Reading the interface between a nanobody and PqqD

The target is the pyrroloquinoline quinone biosynthesis peptide chaperone PqqD from Chthoniobacterales.

Target sequence: MPNTEINPQSRPALAPKVRLQTDQVTGKTVLLYPEGLLQLNSTAQAVVSRCDGKISVDDILCSLGEEYEVGVETLRSDVSEIFSELHQRRLLVFNL

Starting nanobody: QVQLQESGGGLVQAGGSLRLSCAASGSISSLDLLGWYRQAPGKQRELVAHSTRDGITTYADSVKGRFTISRDNAKNTVYLQMNSLKPEDTAVYYCNAERYRSPYLIDVYWGQGTQVTVSS

All structures and binding outcomes here are computed, not measured. Residues are numbered sequentially along each chain, without an antibody numbering scheme.

The starting design sits on the target mainly through CDR3. Binder residues Y104, I106 and V108 form backbone-to-backbone hydrogen bonds with target N41, Q39 and L37, running alongside a target strand. Binder Y104 and L105 reach toward neighboring helices, D107 forms a salt bridge with target R89, and framework residues Y37 and R45 rest on target V25. Each trial is compared with the reference, the best design so far. Substitutions are always in the binder, and the residues they contact belong to the target.

Trial 1. P103->Q + L105->G + D107->S alters three CDR3 contacts: P103 hydrogen-bonds to N41 through the backbone, L105 lies against L38, E85 and L86, and D107 pairs with R89. The variant probably binds far less strongly. No reliable pose emerges. Losing a hydrophobic side chain and a charge pair together is a plausible cause, though their shares cannot be separated.

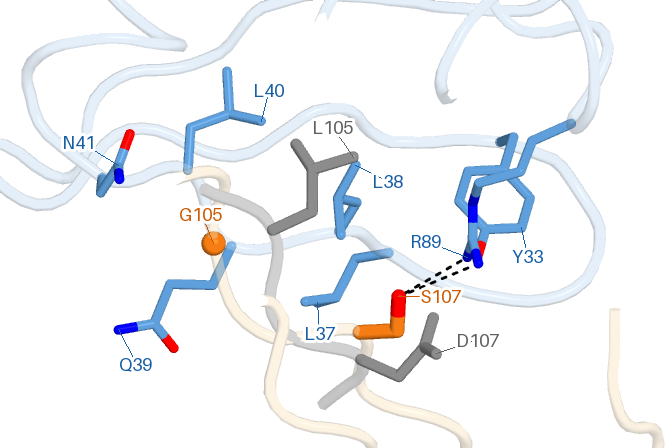
L105->G and D107->S near target L38, L40 and R89, with old side chains gray, new ones orange and target residues blue. Here and below, any dashes link polar atoms that lie close in one sampled model; the description keeps to bonds found in a majority of the models.

Trial 2. L105->F replaces the leucine touching L38, E85 and L86. In the prediction, this seems to help binding. Phenylalanine keeps those contacts and adds L40, A44 and I82. The larger ring likely fills a mostly hydrophobic pocket between strand and helices that leucine only partly occupies. This variant becomes the reference.

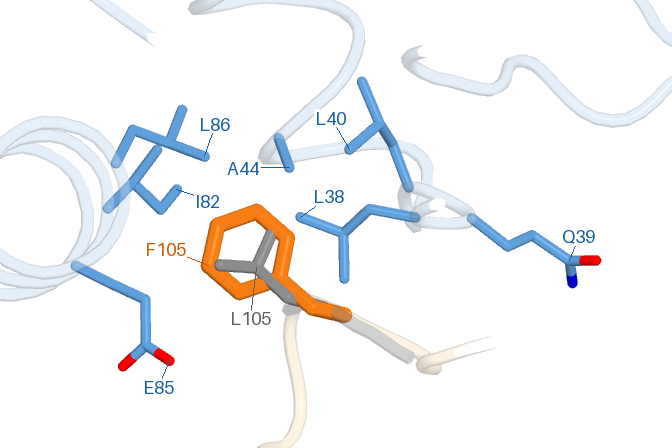
L105->F among target L38, L40, A44, I82, E85 and L86.

Trial 3. R101->V + F105->S + D107->P replaces the pocket ring and two charged residues. In the reference, R101 forms a salt bridge with E85 and lies against the like-charged R89, which D107 pairs with. Computationally, the variant binds much less favorably than the reference. Its placement is uncertain. Serine probably leaves the pocket empty, while both salt bridges become impossible and proline restricts the backbone.

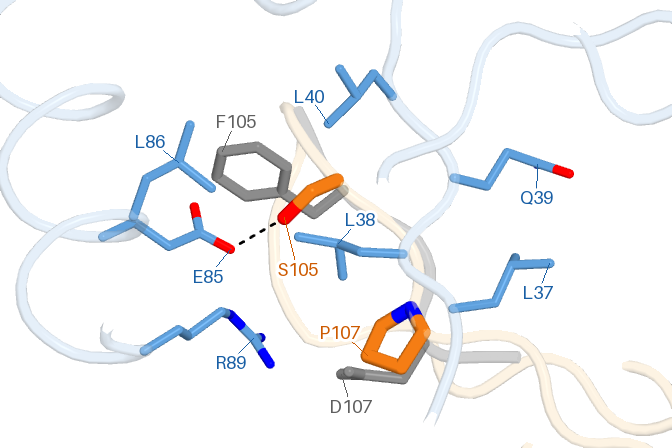
F105->S and D107->P near target L38, L40, E85 and R89.

Trial 4. Y104->G + D107->E changes the partner of R89 and a tyrosine that touches N41, E81 and I82 and hydrogen-bonds to D78. The variant is predicted to bind far more weakly, and no dependable pose is found. Glutamate keeps the negative charge, so the missing ring is the likelier cause, but the longer acid may also fit poorly.

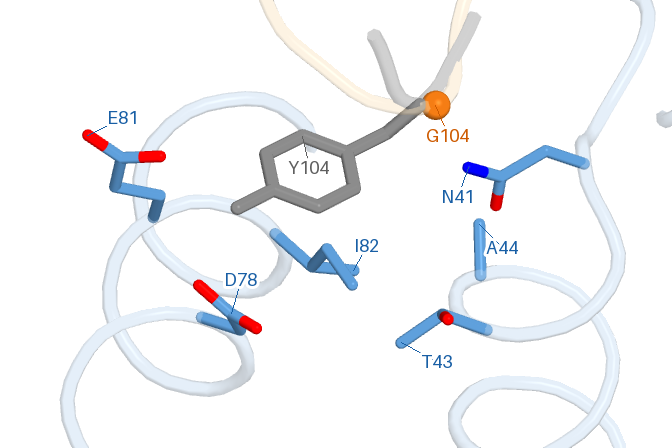
Y104->G near target N41, D78, E81 and I82.

Trial 5. P103->I + Y104->S changes both residues that hydrogen-bond to N41, including the tyrosine lying across D78, E81 and I82. The pair seems to hurt modelled binding badly. Again the binder cannot be placed with confidence. Serine keeps a hydroxyl but has neither tyrosine's reach nor its broad surface, which may explain the loss, although isoleucine could contribute.

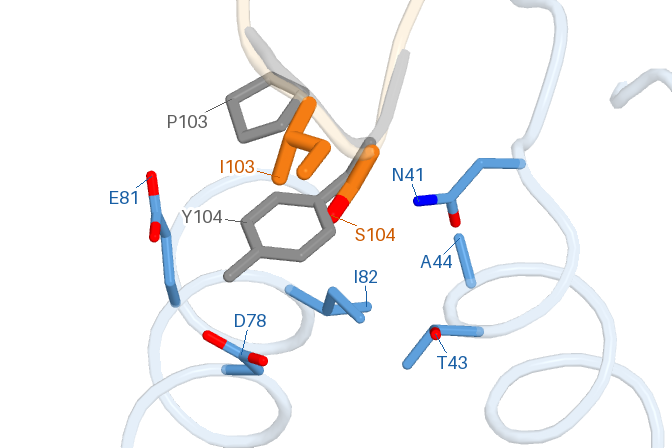
P103->I and Y104->S near target N41, D78, E81 and I82.

Trial 6. P103->E + I106->T replaces the proline bonded to N41 and an isoleucine that lies against Q39 and pairs with its backbone. Computationally, this binder compares favorably with the reference. Both backbone hydrogen bonds persist and the packing on Q39 disappears, so the contacts do not explain the gain. Threonine suits strand conformations, which may be why it is tolerated. Both substitutions are carried forward.

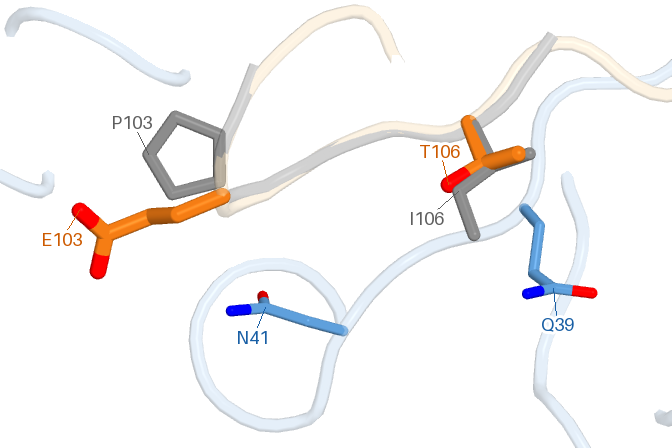
P103->E and I106->T beside target Q39 and N41.

Trial 7. E98->L changes a CDR3 residue that only grazes Q39. The variant probably binds about as strongly as the reference. Leucine makes no lasting target contact, suggesting that this position contributes little. The reference stays.

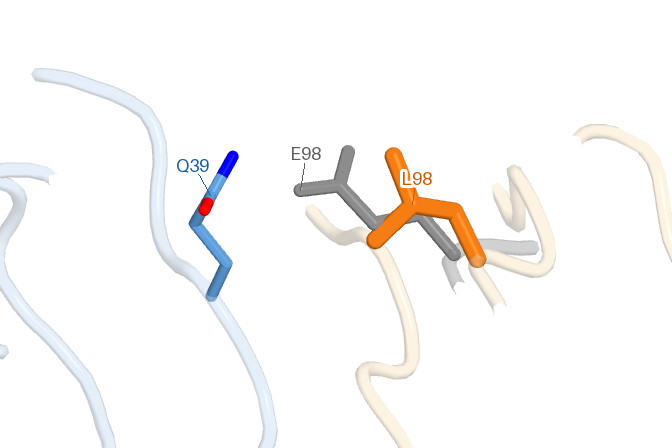
E98->L near target Q39.

Trial 8. L33->I changes a CDR1 residue with no stable target contact. It seems not to matter for predicted binding. Isoleucine also stays off the target, and although binder Q1 now touches E35, that brings no evident benefit. The substitution is not kept.

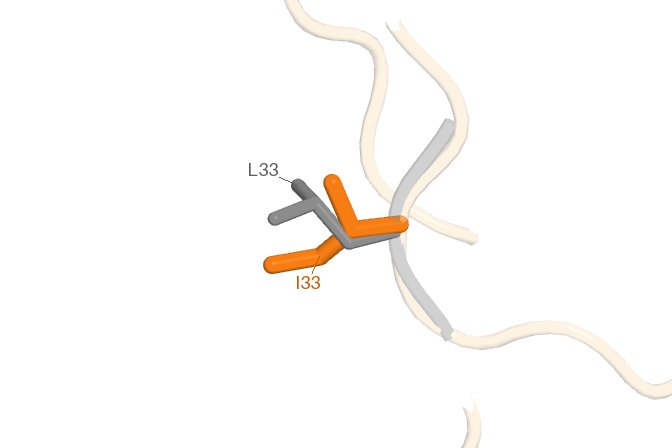
L33->I, with no target residue close enough to draw.

Trial 9. Y104->T + F105->M + D107->Y replaces the tyrosine on the helical surface, the pocket ring and the partner of R89. The computed binding is far less favorable than the reference's. T104 keeps N41 and I82 but loses T43, D78 and E81, while M105 loses L40 and A44. Y107 lies against L38 and hydrogen-bonds to E85 and R89, yet cannot form a salt bridge. Binder R101 now touches E85, and R99 takes its place near the like-charged R89. The new contacts apparently do not make up for the lost packing and charge pair.

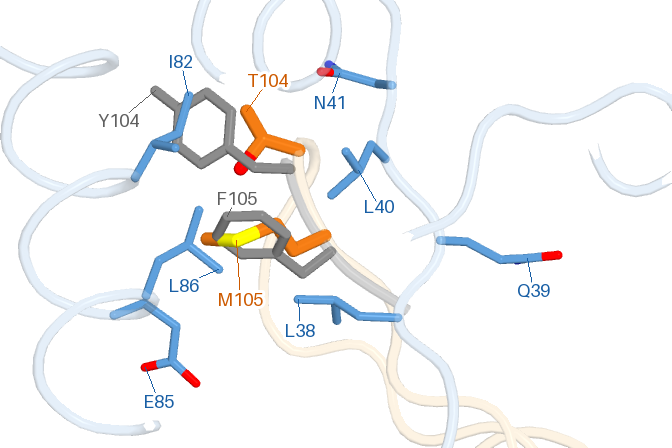
Y104->T and F105->M near target L38, N41, I82, E85 and L86.

Trial 10. R53->K changes a CDR2 residue that has no persistent target contact. The variant is expected to bind much as the reference does. Lysine keeps the charge and likewise stays clear of the target. The reference is unchanged.

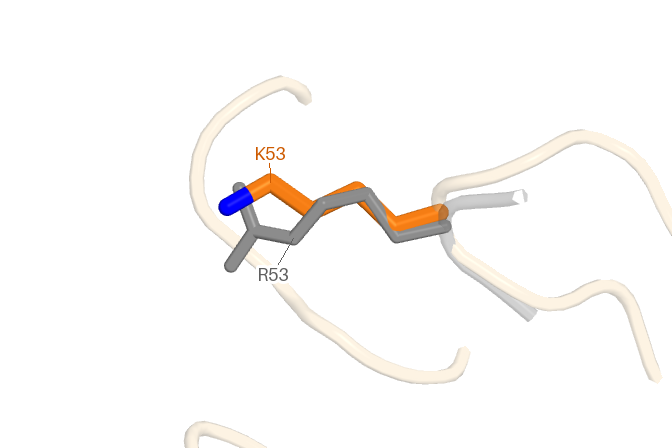
R53->K, with no target residue close enough to draw.

Trial 11. F105->V replaces the ring that touches L38, L40, A44, I82, E85 and L86. This seems to hurt predicted binding. Valine reaches only L38 and E85, and a new hydrogen bond from binder Y104 to E81 does not compensate. Being hydrophobic is apparently not enough here, since the side chain must also fill the pocket.

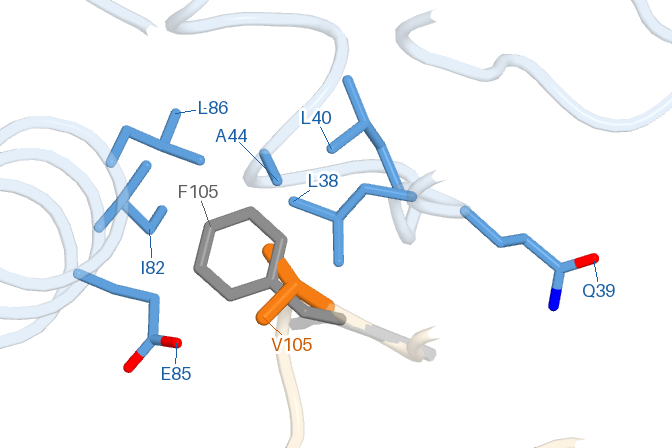
F105->V among target L38, L40, A44, I82, E85 and L86.

Trial 12. S30->I + L33->I + R99->K changes two CDR1 residues and one in CDR3, none in steady contact with the target. Computationally, the variant binds more favorably than the reference. The new residues make no steady contacts either, so any effect is presumably indirect, perhaps through loop shape. L33->I alone made no clear difference, and neither of the others is tested singly. All three enter the reference.

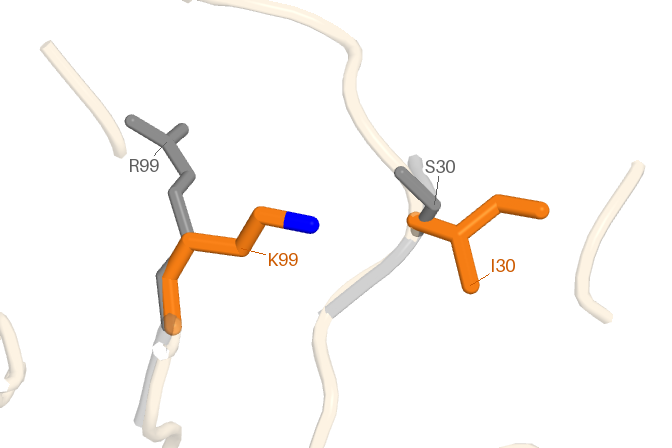
S30->I and R99->K, with no target residue close enough to draw.

Trial 13. R101->K + E103->N + F105->N changes the arginine near R89, a backbone partner of N41 and the pocket ring. The variant probably binds far less strongly, and it has no trustworthy pose. A small polar amide in a hydrophobic pocket is the most likely cause, though it is not isolated here.

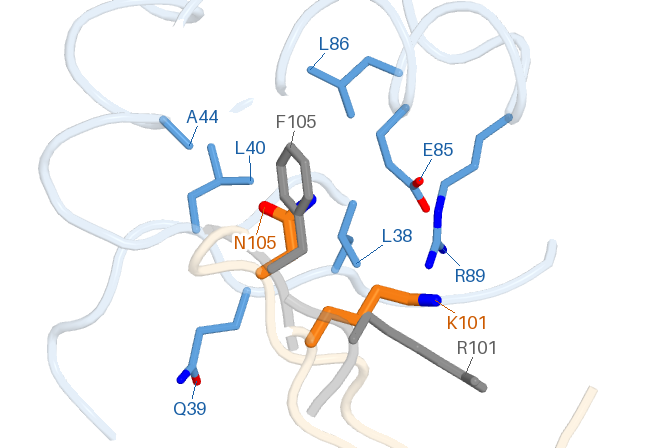
R101->K and F105->N, laid onto the earlier design's pose, near target L38, L40, E85 and R89.

Trial 14. Y104->N + F105->I + V108->L replaces both interface rings and a valine that touches L37 and Q39. The combination seems to hurt computed binding. N104 hydrogen-bonds to N41, D78 and E81 but covers less surface, and I105 misses L40, A44 and I82. L108 keeps valine's contacts. Binder D107 gains contact with L38, while E103 comes near the like-charged D78. The extra hydrogen bonds probably cannot replace the aromatic packing.

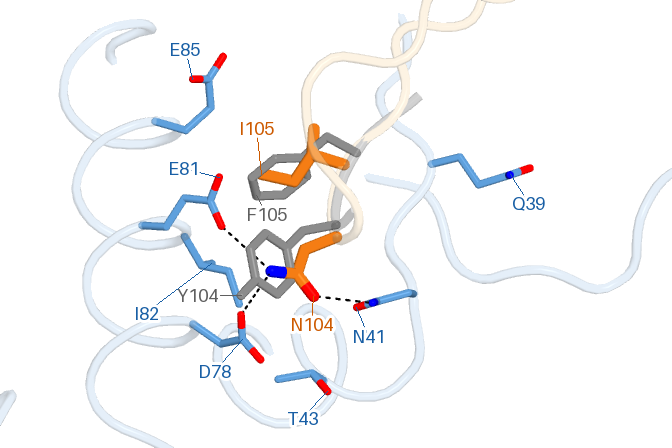
Y104->N and F105->I near target N41, D78, E81, I82 and E85.

Trial 15. R53->K + I56->T changes two CDR2 residues without lasting target contacts. Computationally, the variant binds comparably to the reference. Neither new side chain engages the target, consistent with CDR2 lying outside the interface. Neither is kept.

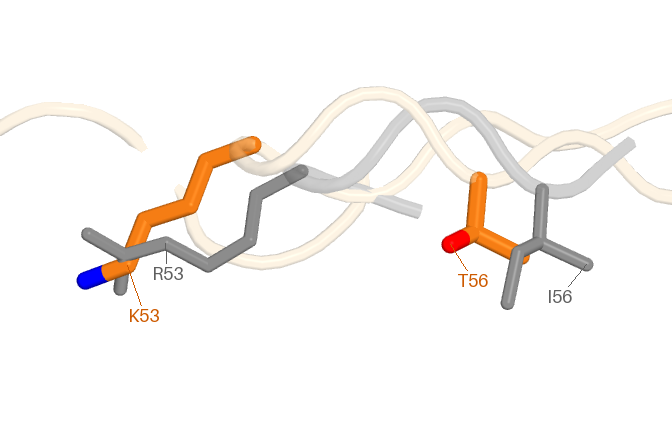
R53->K and I56->T, with no target residue close enough to draw.

Trial 16. D107->N replaces the aspartate that forms the salt bridge with R89. The variant is predicted to bind far more weakly. Asparagine still hydrogen-bonds to R89, and binder S102 gains a hydrogen bond to E85. Because asparagine is nearly the same size as aspartate, the loss points to the missing negative charge. The reference stays.

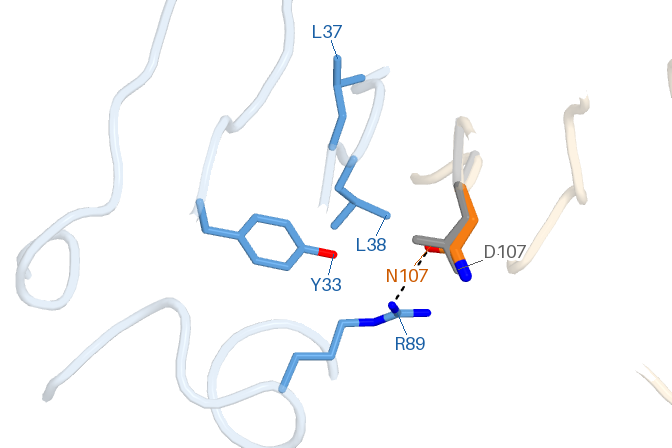
D107->N near target Y33, L37, L38 and R89.

The best design overall is that of trial 12, carrying S30->I + L33->I + R99->K + P103->E + L105->F + I106->T. Its interface is modelled with confidence, and it is predicted to bind far better than the starting design.

Final sequence: QVQLQESGGGLVQAGGSLRLSCAASGSISILDILGWYRQAPGKQRELVAHSTRDGITTYADSVKGRFTISRDNAKNTVYLQMNSLKPEDTAVYYCNAEKYRSEYFTDVYWGQGTQVTVSS

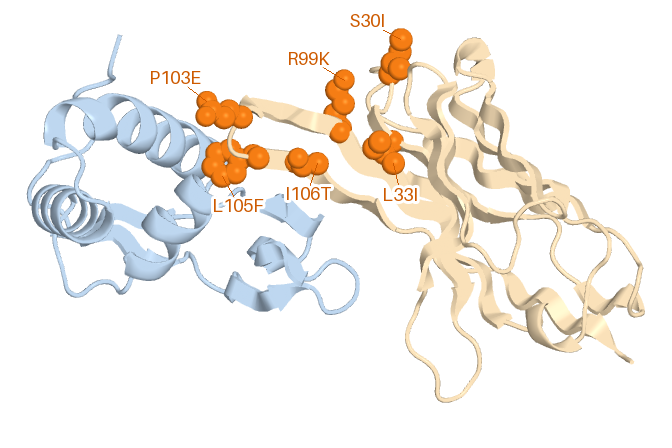
The final complex, with the target pale blue, the binder pale orange and side chains that differ from the start as orange spheres.

For this target, the predictions favor a CDR3 that pairs its backbone with target L37, Q39 and N41 and presents three key side chains. Binder position 105 prefers a large hydrophobic ring in the pocket lined by target L38, L40, A44, I82, E85 and L86: phenylalanine beats both leucine and valine. Position 107 favors aspartate opposite target R89, where a neutral hydrogen bond is a poor replacement. Position 104 appears to need tyrosine, which covers target E81 and I82 and bonds to D78, although it is only ever changed alongside other residues.

Binder positions 103 and 106 accept glutamate and threonine with their backbone bonds intact, and the CDR2 substitutions tried make little difference. The predictions argue against shrinking either ring, putting a small polar residue in the pocket, or removing the charge that faces target R89.